An arginine on a helix, with two leucines and a tryptophan nearby, gives this site its mix of positive charge and oily surface. The target is an acetyltransferase of the GNAT family from Rhodobacterales, and the binder is a nanobody.

Target sequence: MTVLTHIPVTPRGYEQAFFTSATLPVLTTERLSVRAPNLDDFEVYASIACSERGKHLGGPKTRAEAWADYAQMCATWVLRGHGIWTVTSDSVPIGFVRIGTEPGDEAHELGFMFTEAGEGHGYAHEASQAALLHARDTLHLPELVSYIHASNTRAIALAERLGAKHRGTLNGNRTYRYWGPRG

Starting nanobody: QVQLQESGGGLVQAGESLRLSCAASGGTSSLGRMGWFRQAPGKEREFVASIDLNNGKPYAMDFVKGRFTISRDNSKNTLYLQMNSLKPEDTAVYYCAADRSLDILTDPNEYDYWGQGTQVTVSS

Predicted complex (target, then binder):
């Protein structure tokens, strides 16, 4: 079975993509690299978003829907100065962390999604902590939250371990706030 | 499990100084904030000051600004409260508290970790 999602990036296209990606922040933790997304990482993203693991991310999504979401989150690096990162362990992609917004949100959101292989090692906490500190200390975001459905107990537990406090409900999801506007 | 131990309390005369210490141990890498609360007899525990453990930025209540300085030892997970120009109304049990949140939290119910307290008594 051959799974081909995109034609190869051209040599000139690769050069441009390389220079653009090199301007994006890279977060280094004890065990992980939190790096700019690339085209090949979409296969890892789709493996999560299109499966049962993606049910709390609005899924399981079709491949076309997953591509639209992934492309949008990559594009916000250009449009907003933040977006999705690929999380790697020993150069192997194991998940994603994201700083972004959706229409209707009242604050910037920290998002996280990991493959099954990336679970059980504390990687989600480690990578998400790095992204959270970047949002506060480099981007100076005045507020950061995660919007989490009450049934998503794993995401709630992670947000709580990252220090979030439950601050009400927005559009059927709980708001877990890492910090908010205050002098 | 995070544990906090205060020290440095005691009896002093008004106008004198004390320095409180709080040593944090046991899984402190996930902490985002440490701070001081105080509780006078018959009163609620009240927020005094806190410090962000990542960027070192302090936050203190107006009633102690200029007199109390919060600081930390980056290498030892130790928090300090330097209390100068002490007044009898500063008499209280002083508690160290910590939490994983990066938010400025002034409500004691929102801090997960607490020390045993150290008595500060300021006499006339």
């Amino acid at each position: 079975m051959t799974v081909l999602t995109h034609i190869p990036v051209t040599p000139r296209g690769y050069e441009q993509a390389f220079f653009t990606s090199a301007t994006l922040p890279v977060l280094t933790t004890e065990r992980l690299s939190v790096r700019a997304p690339n085209l090949d990482d979409f296969e890892v993203y789709a493996s999560i978003a299109c499966s049962e693991r993606g049910k709390h991310l609005g899924g399981p999504k079709t491949r076309a829907e997953a591509w639209a979401d992934y492309a949008q989150m990559c594009a916000t690096w250009v449009l907003r100065g933040h977006g999705i990162w690929t999380v790697t362990s020993d150069s192997v992609p194991i998940g994603f962390v994201r700083i972004g917004t959706e229409p209707g949100d009242e604050a910037h959101e920290l998002g996280f999604m990991f493959t099954e292989a990336g679970e059980g090692h504390g990687y989600a906490h480690e990578a998400s902590q790095a992204a959270l500190l970047h949002a506060r200390d480099t981007l100076h975001l005045p507020e950061l939250v995660s919007y989490i459905h009450a049934s998503n107990t794993r995401a709630i537990a992670l947000a709580e371990r990252l220090g979030a406090k439950h601050r009400g409900t927005l559009n059927g999801n709980r708001t877990y706030r890492y910090w908010g506007p205050r002098g | 499990q995070v544990q906090l131990q205060e020290s440095g309390g005691g009896l002093v005369q008004a106008g004198e100084s004390l320095r409180l210490s709080c040593a944090a141990s046991g899984g402190t890498s996930s902490l985002g904030r440490m701070g001081w609360f105080r509780q006078a007899p018959g009163k609620e525990r009240e927020f005094v000051a806190s410090i962000d453990l990542n960027n070192g930025k302090p936050y203190a209540m107006d009633f102690v600004k200029g007199r109390f300085t919060i600081s930390r030892d980056n290498s030892k997970n130790t928090l300090y409260l330097q209390m100068n120009s002490l007044k009898p109304e500063d008499t209280a049990v002083y508690y160290c508290a910590a939490d994983r949140s990066l938010d400025i939290l002034t409500d004691p119910n929102e801090y997960d970790y607490w020390g045993q307290g150290t008595q500060v008594t300021v006499s006339s």

Nothing here is measured: every structure and effect comes from a model that predicts protein structures. Residues are numbered sequentially along each chain, without an antibody scheme. Every change is in the nanobody, and each step is compared with the working design, the best so far.

## Step 1: Positions 100 and 105

In CDR3, Arg100 rests against the target's Arg161, while Leu105 grazes its Lys165 and Arg167. What do R100K and L105E do together?

Prediction: Computed binding goes down sharply, and the starting nanobody stays. The model cannot place the variant reliably, so there are no contacts to explain the loss or assign it to either change.

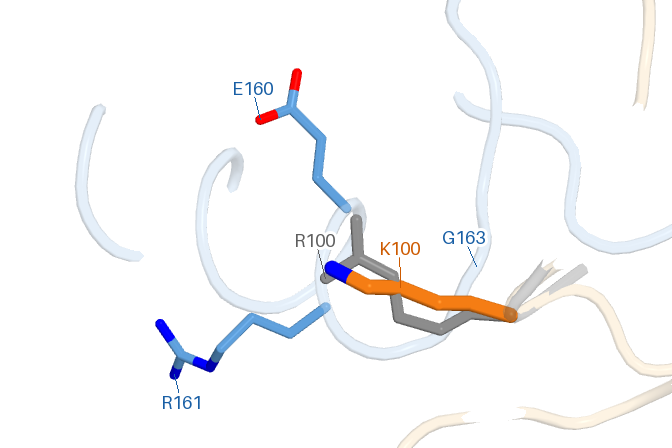
R100K near the target's Glu160, Arg161 and Gly163, with the old side chain gray, the new one orange and target residues blue. The close-ups each come from a single predicted structure, whose polar contacts are dashed; the text goes by what most predictions agree on, which may be fewer bonds.

## Step 2: Positions 54 and 100

Asn54 in CDR2 lies against the target's Leu133, and Arg100 against its Arg161. How do N54Y and R100N fare?

Prediction: The pair outperforms the start in silico and becomes the working design. Tyr54 keeps the Leu133 contact and Asn100 hydrogen-bonds to the Arg161 backbone, although the binder's Asp103 loses its backbone bond to the target's Tyr178. A broader surface against leucine and relief from neighboring positive charges could each help.

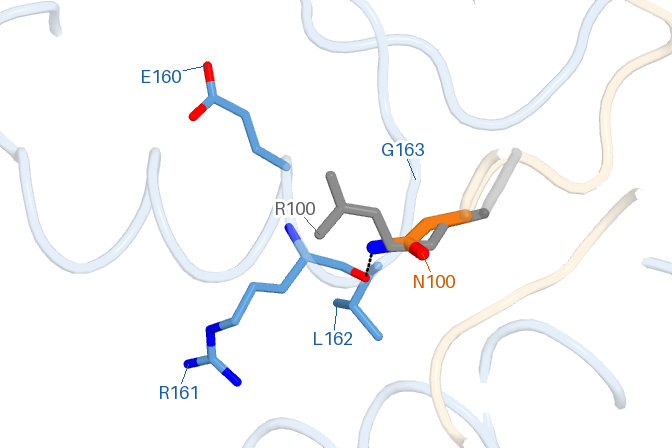
R100N beside the target's Glu160, Arg161, Leu162 and Gly163.

## Step 3: Positions 30 and 99

Ser30 in CDR1 brushes the target's His125, and Asp99 in CDR3 forms a salt bridge with its Lys165. What follows from S30R and D99E?

Prediction: The variant ranks worse and is dropped. Glu99 keeps the bridge and adds packing on Lys165. Arg30 leans on His125 but approaches the target's Arg161, so repulsion is a plausible cost, though neither change is tested alone.

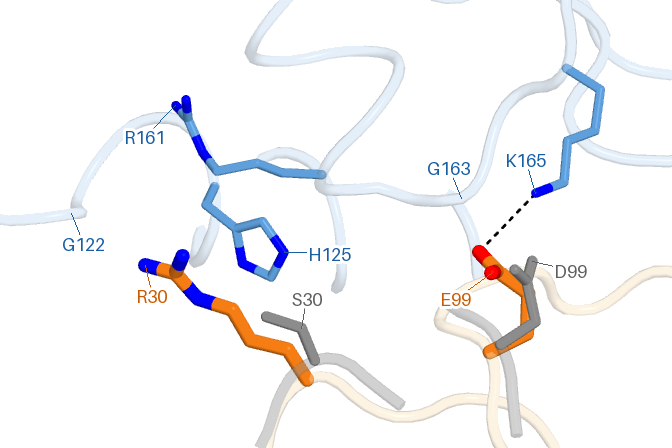
S30R and D99E with the target's His125, Arg161 and Lys165.

## Step 4: Position 54

Tyr54 sits against the target's Leu133. What happens when Y54F removes its hydroxyl?

Prediction: The change is predicted to be tolerated, with no clear gain, so tyrosine stays. Phe54 contacts the target's Gln129 and Leu133, suggesting that the hydroxyl contributes little.

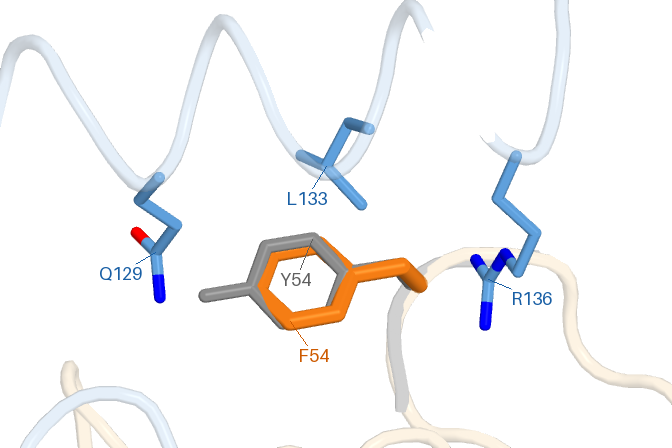
Y54F near the target's Gln129, Leu133 and Arg136.

## Step 5: Positions 54 and 55

Next to Tyr54 and its Leu133 contact, Asn55 skims the target's Arg136 and Asp137. How does the calculation treat Y54W with N55R?

Prediction: It strongly disfavors the pair, which is discarded. No dependable pose emerges. The larger ring might crowd the helix, or Arg55 might repel Arg136, but both are conjecture.

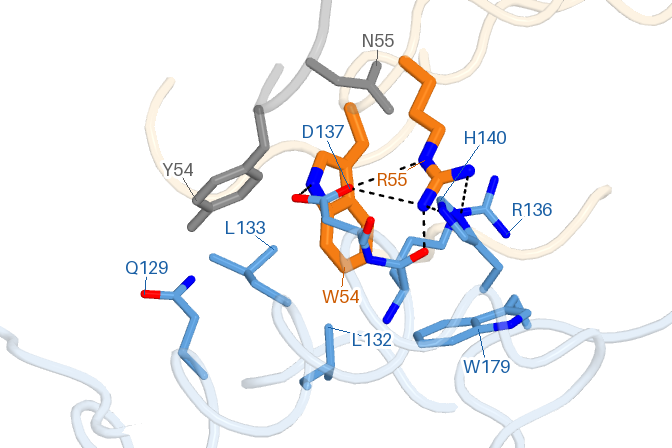
Y54W and N55R near the target's Gln129, Leu133, Arg136 and Asp137.

## Step 6: Positions 52 and 101

Asp52 in CDR2 makes a salt bridge with the target's Arg136, and Ser101 in CDR3 nestles against its Gly163. What comes of D52V and S101R?

Prediction: The variant underperforms badly in silico and is set aside. Its placement is uncertain. Valine cannot form the bridge, and arginine brings bulk and positive charge to an already basic surface, so either could be responsible.

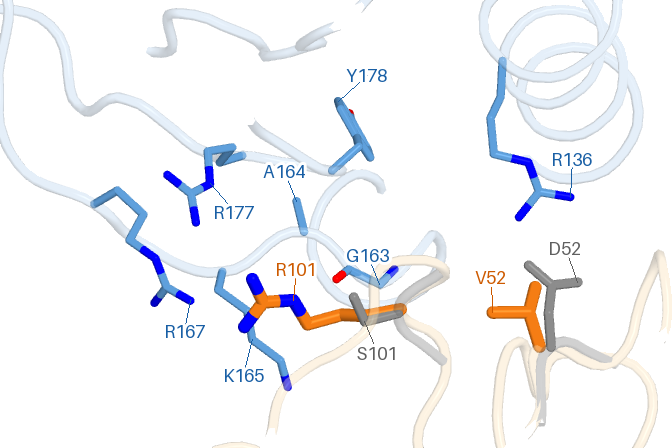
D52V and S101R, overlaid on the earlier design's pose, with the target's Arg136, Gly163 and Lys165.

## Step 7: Position 102

Leu102 in CDR3 lies against the target's Leu133, Arg136 and Trp179. Does L102I, which only moves a branch of the side chain, matter?

Prediction: Computed binding goes up, and Ile102 joins the working design. It contacts Leu132, Arg136 and Trp179, and its backbone hydrogen-bonds to Arg136. Branching nearer the backbone probably suits the shape of this largely hydrophobic patch.

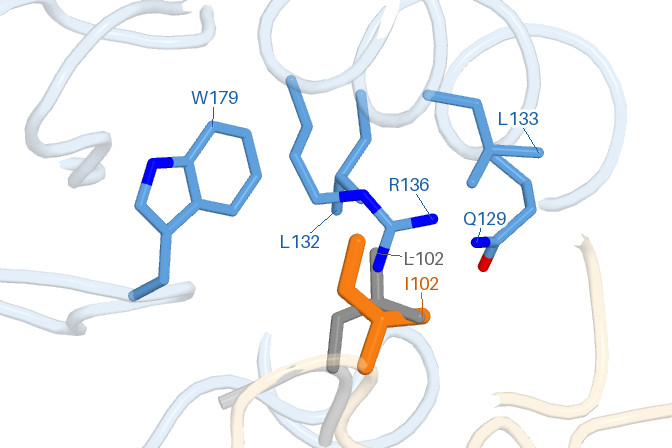
L102I among the target's Leu132, Leu133, Arg136 and Trp179.

## Step 8: Position 54

In the working design, Tyr54 now covers the target's Gln129 and Leu133. What is the effect of Y54L?

Prediction: The variant ranks far worse, so tyrosine remains. Leu54 touches the same residues, and the binder's Asn100 even gains a hydrogen bond to the target's Glu160 backbone. The contacts do not explain the drop, but the phenylalanine result suggests that a flat ring fits here better than a branched chain.

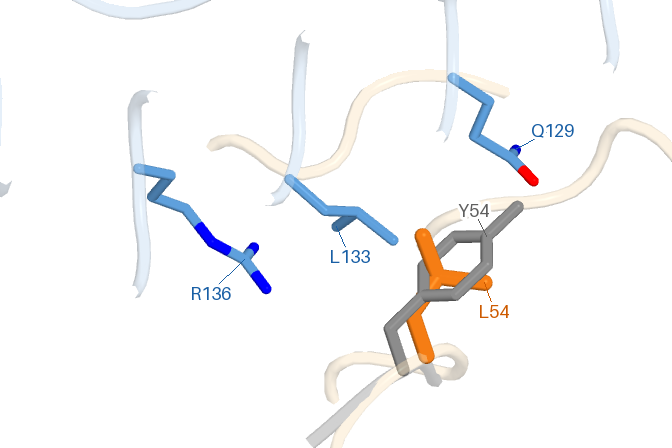
Y54L beside the target's Gln129, Leu133 and Arg136.

## Step 9: Positions 54 and 105

Tyr54 rests on the target's Gln129 and Leu133, while Leu105 only grazes its Lys165. How do Y54V and L105D compare?

Prediction: The calculation disfavors them, and neither is kept. Val54 retains only Leu133, and the binder's Ser101 loses its packing on Gly163. Asp105 forms a salt bridge with the target's Arg182, and the binder's Asp112 with Lys165, but the binder's Arg33 also shifts from near Arg136 toward Lys165. The new bridges may not make up for the missing ring.

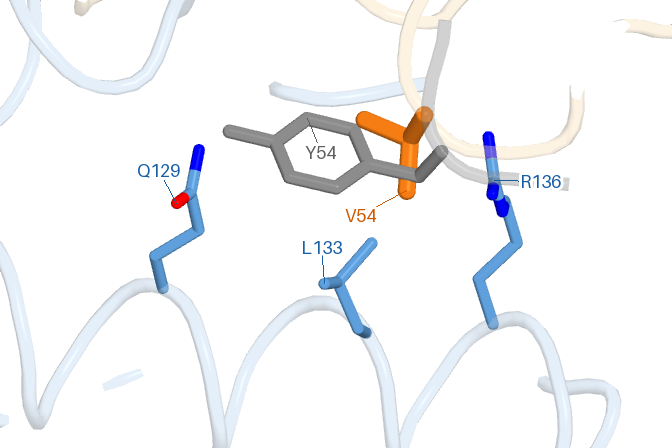
Y54V with the target's Gln129, Leu133 and Arg136.

## Step 10: Position 106

Thr106 in CDR3 has no lasting contact with the target. What does T106R do?

Prediction: Computed binding stays about level, and threonine is retained. Arg106 just reaches the target's terminal Gly183, so this position probably lies too far out to contribute much.

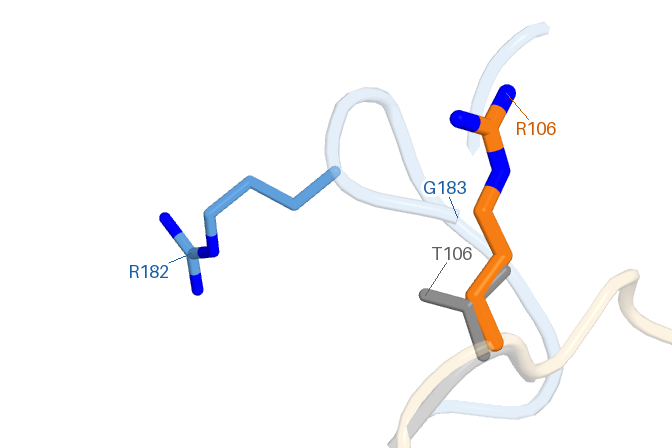
T106R near the target's Arg182 and Gly183.

## Step 11: Positions 52 and 102

Asp52 pairs with the target's Arg136, while Ile102 contacts its Leu132, Arg136 and Trp179. What happens when D52E and I102W enlarge both?

Prediction: The pair is predicted to be very damaging and is not adopted. Glu52 keeps the salt bridge. Trp102 adds Leu133 to its contacts but lacks isoleucine's backbone bond to Arg136, and the binder's Tyr54 comes away from Gln129. The extra bulk may disturb the fit along the helix.

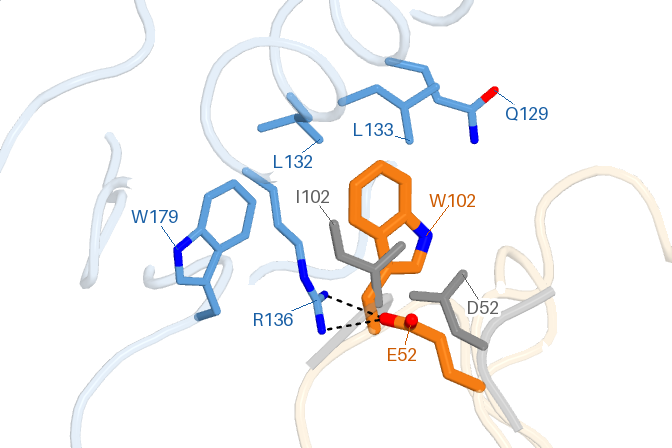
D52E and I102W among the target's Leu132, Leu133, Arg136 and Trp179.

## Step 12: Positions 102 and 105

Ile102 packs among the target's Leu132, Arg136 and Trp179, and Leu105 brushes its Lys165. How does I102W fare alongside L105G?

Prediction: Computed binding goes down steeply, leaving the working design unchanged. Trp102 hydrogen-bonds to the target's Leu162 backbone but again lacks the bond to Arg136. Gly105 makes no stable contact, and the binder's Tyr54 and Asn100 rearrange theirs. Tryptophan is common to this loss and the previous one, which implicates it without isolating it.

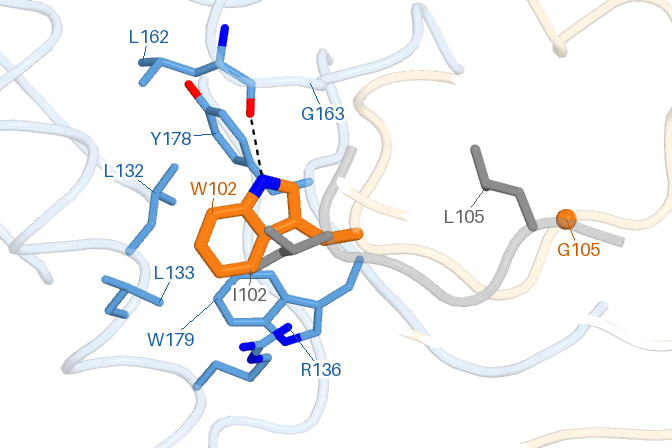
I102W and L105G with the target's Leu132, Arg136, Leu162 and Trp179.

## Step 13: Positions 52 and 105

Asp52 bridges to the target's Arg136, and Leu105 lightly meets its Lys165. Where do D52N and L105E rank?

Prediction: They rank far worse and are left behind, with no trustworthy pose to inspect. Losing the charge opposite Arg136 may be costly, but L105E also features in the drop at step 1, so the cause stays open.

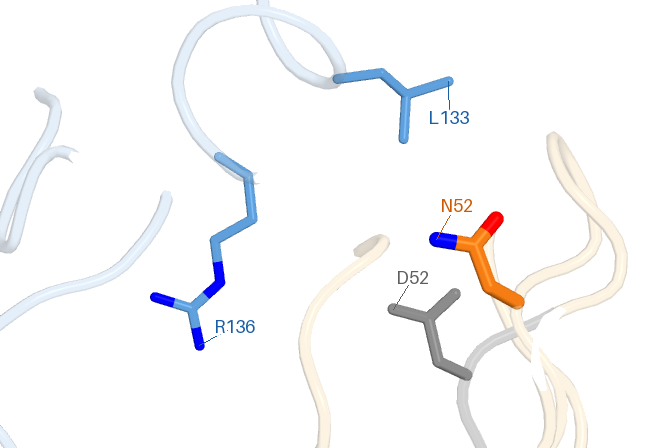
D52N near the target's Leu133 and Arg136.

## Step 14: Positions 101 and 110

Ser101 sits against the target's Gly163. Glu110 in CDR3 makes a salt bridge with its Arg167 and a backbone hydrogen bond to its Lys165. What do S101T and E110D bring?

Prediction: The calculation favors the pair, and both enter the working design. Asp110 preserves the glutamate's interactions, Thr101 only brushes the target's Gly163 and Tyr178, and the binder's Leu105 now packs against Lys165. The shorter acid may draw the loop closer, or threonine may stiffen it; their contributions cannot be separated.

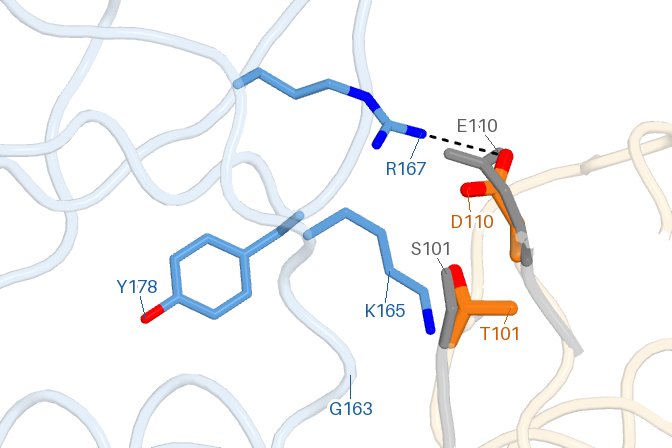
S101T and E110D with the target's Gly163, Lys165, Arg167 and Tyr178.

## Step 15: Positions 59 and 100

Tyr59 in CDR2 makes no consistent target contact, while Asn100 rests on the target's Arg161 and hydrogen-bonds to its backbone. What results from Y59Q and N100S?

Prediction: The variant underperforms in silico, so the working design stands. Gln59 remains out of contact. Ser100 bonds to the backbone of the target's Glu160 and Gly163 instead, and the binder's Asp103 gains a salt bridge with Arg182. Leaving Arg161 may be the cost, though an indirect effect of Gln59 is possible.

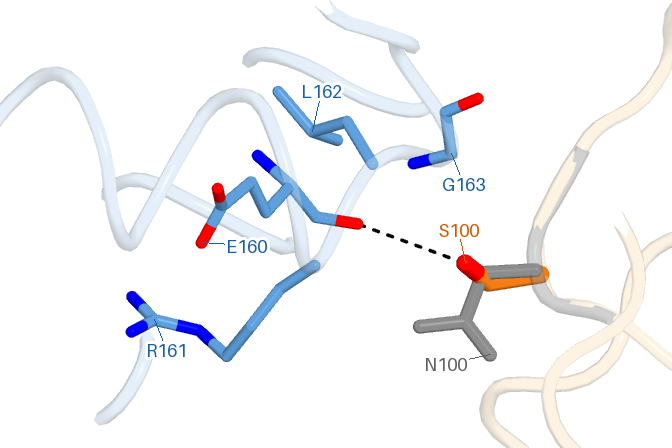
N100S beside the target's Glu160, Arg161, Leu162 and Gly163.

## What the predictions favor

The best design carries N54Y, R100N, S101T, L102I and E110D. It ranks far better than the start, and its interface is modelled with confidence.

Final nanobody: QVQLQESGGGLVQAGESLRLSCAASGGTSSLGRMGWFRQAPGKEREFVASIDLYNGKPYAMDFVKGRFTISRDNSKNTLYLQMNSLKPEDTAVYYCAADNTIDILTDPNDYDYWGQGTQVTVSS

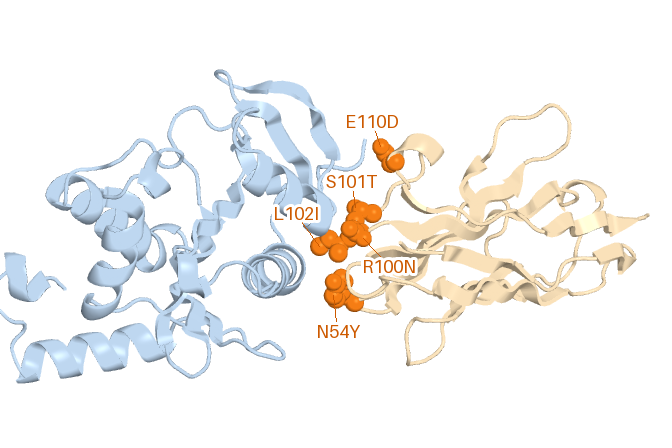
The whole final complex, with the target pale blue, the binder pale orange and the side chains that differ from the start as orange spheres.

The predictions favor a compact hydrophobic residue, isoleucine, at binder position 102, against the target's Leu132, Leu133, Arg136 and Trp179. At position 54 they favor tyrosine or phenylalanine over the target's Gln129 and Leu133. These preferences rest on single changes and are the best supported.

Around this core, the binder's Asp52, Asp99 and Asp110 pair with the target's Arg136, Lys165 and Arg167, respectively. Neutral, polar Asn100 meets Arg161, with small Thr101 beside it. The binder's Asp103, Ile104 and Leu105 pack against the target's Trp179, Arg182 and Lys165, in that order.

The calculation argues against leucine at 54. Less certainly, because the changes come in pairs, it disfavors valine or tryptophan at 54, tryptophan at 102, replacing Asp52 or Leu105, and arginine at 30, 55 or 101 near the target's positive charges. Extra hydrogen bonds and salt bridges do not ensure better predicted binding here, and side-chain shape appears to matter at least as much.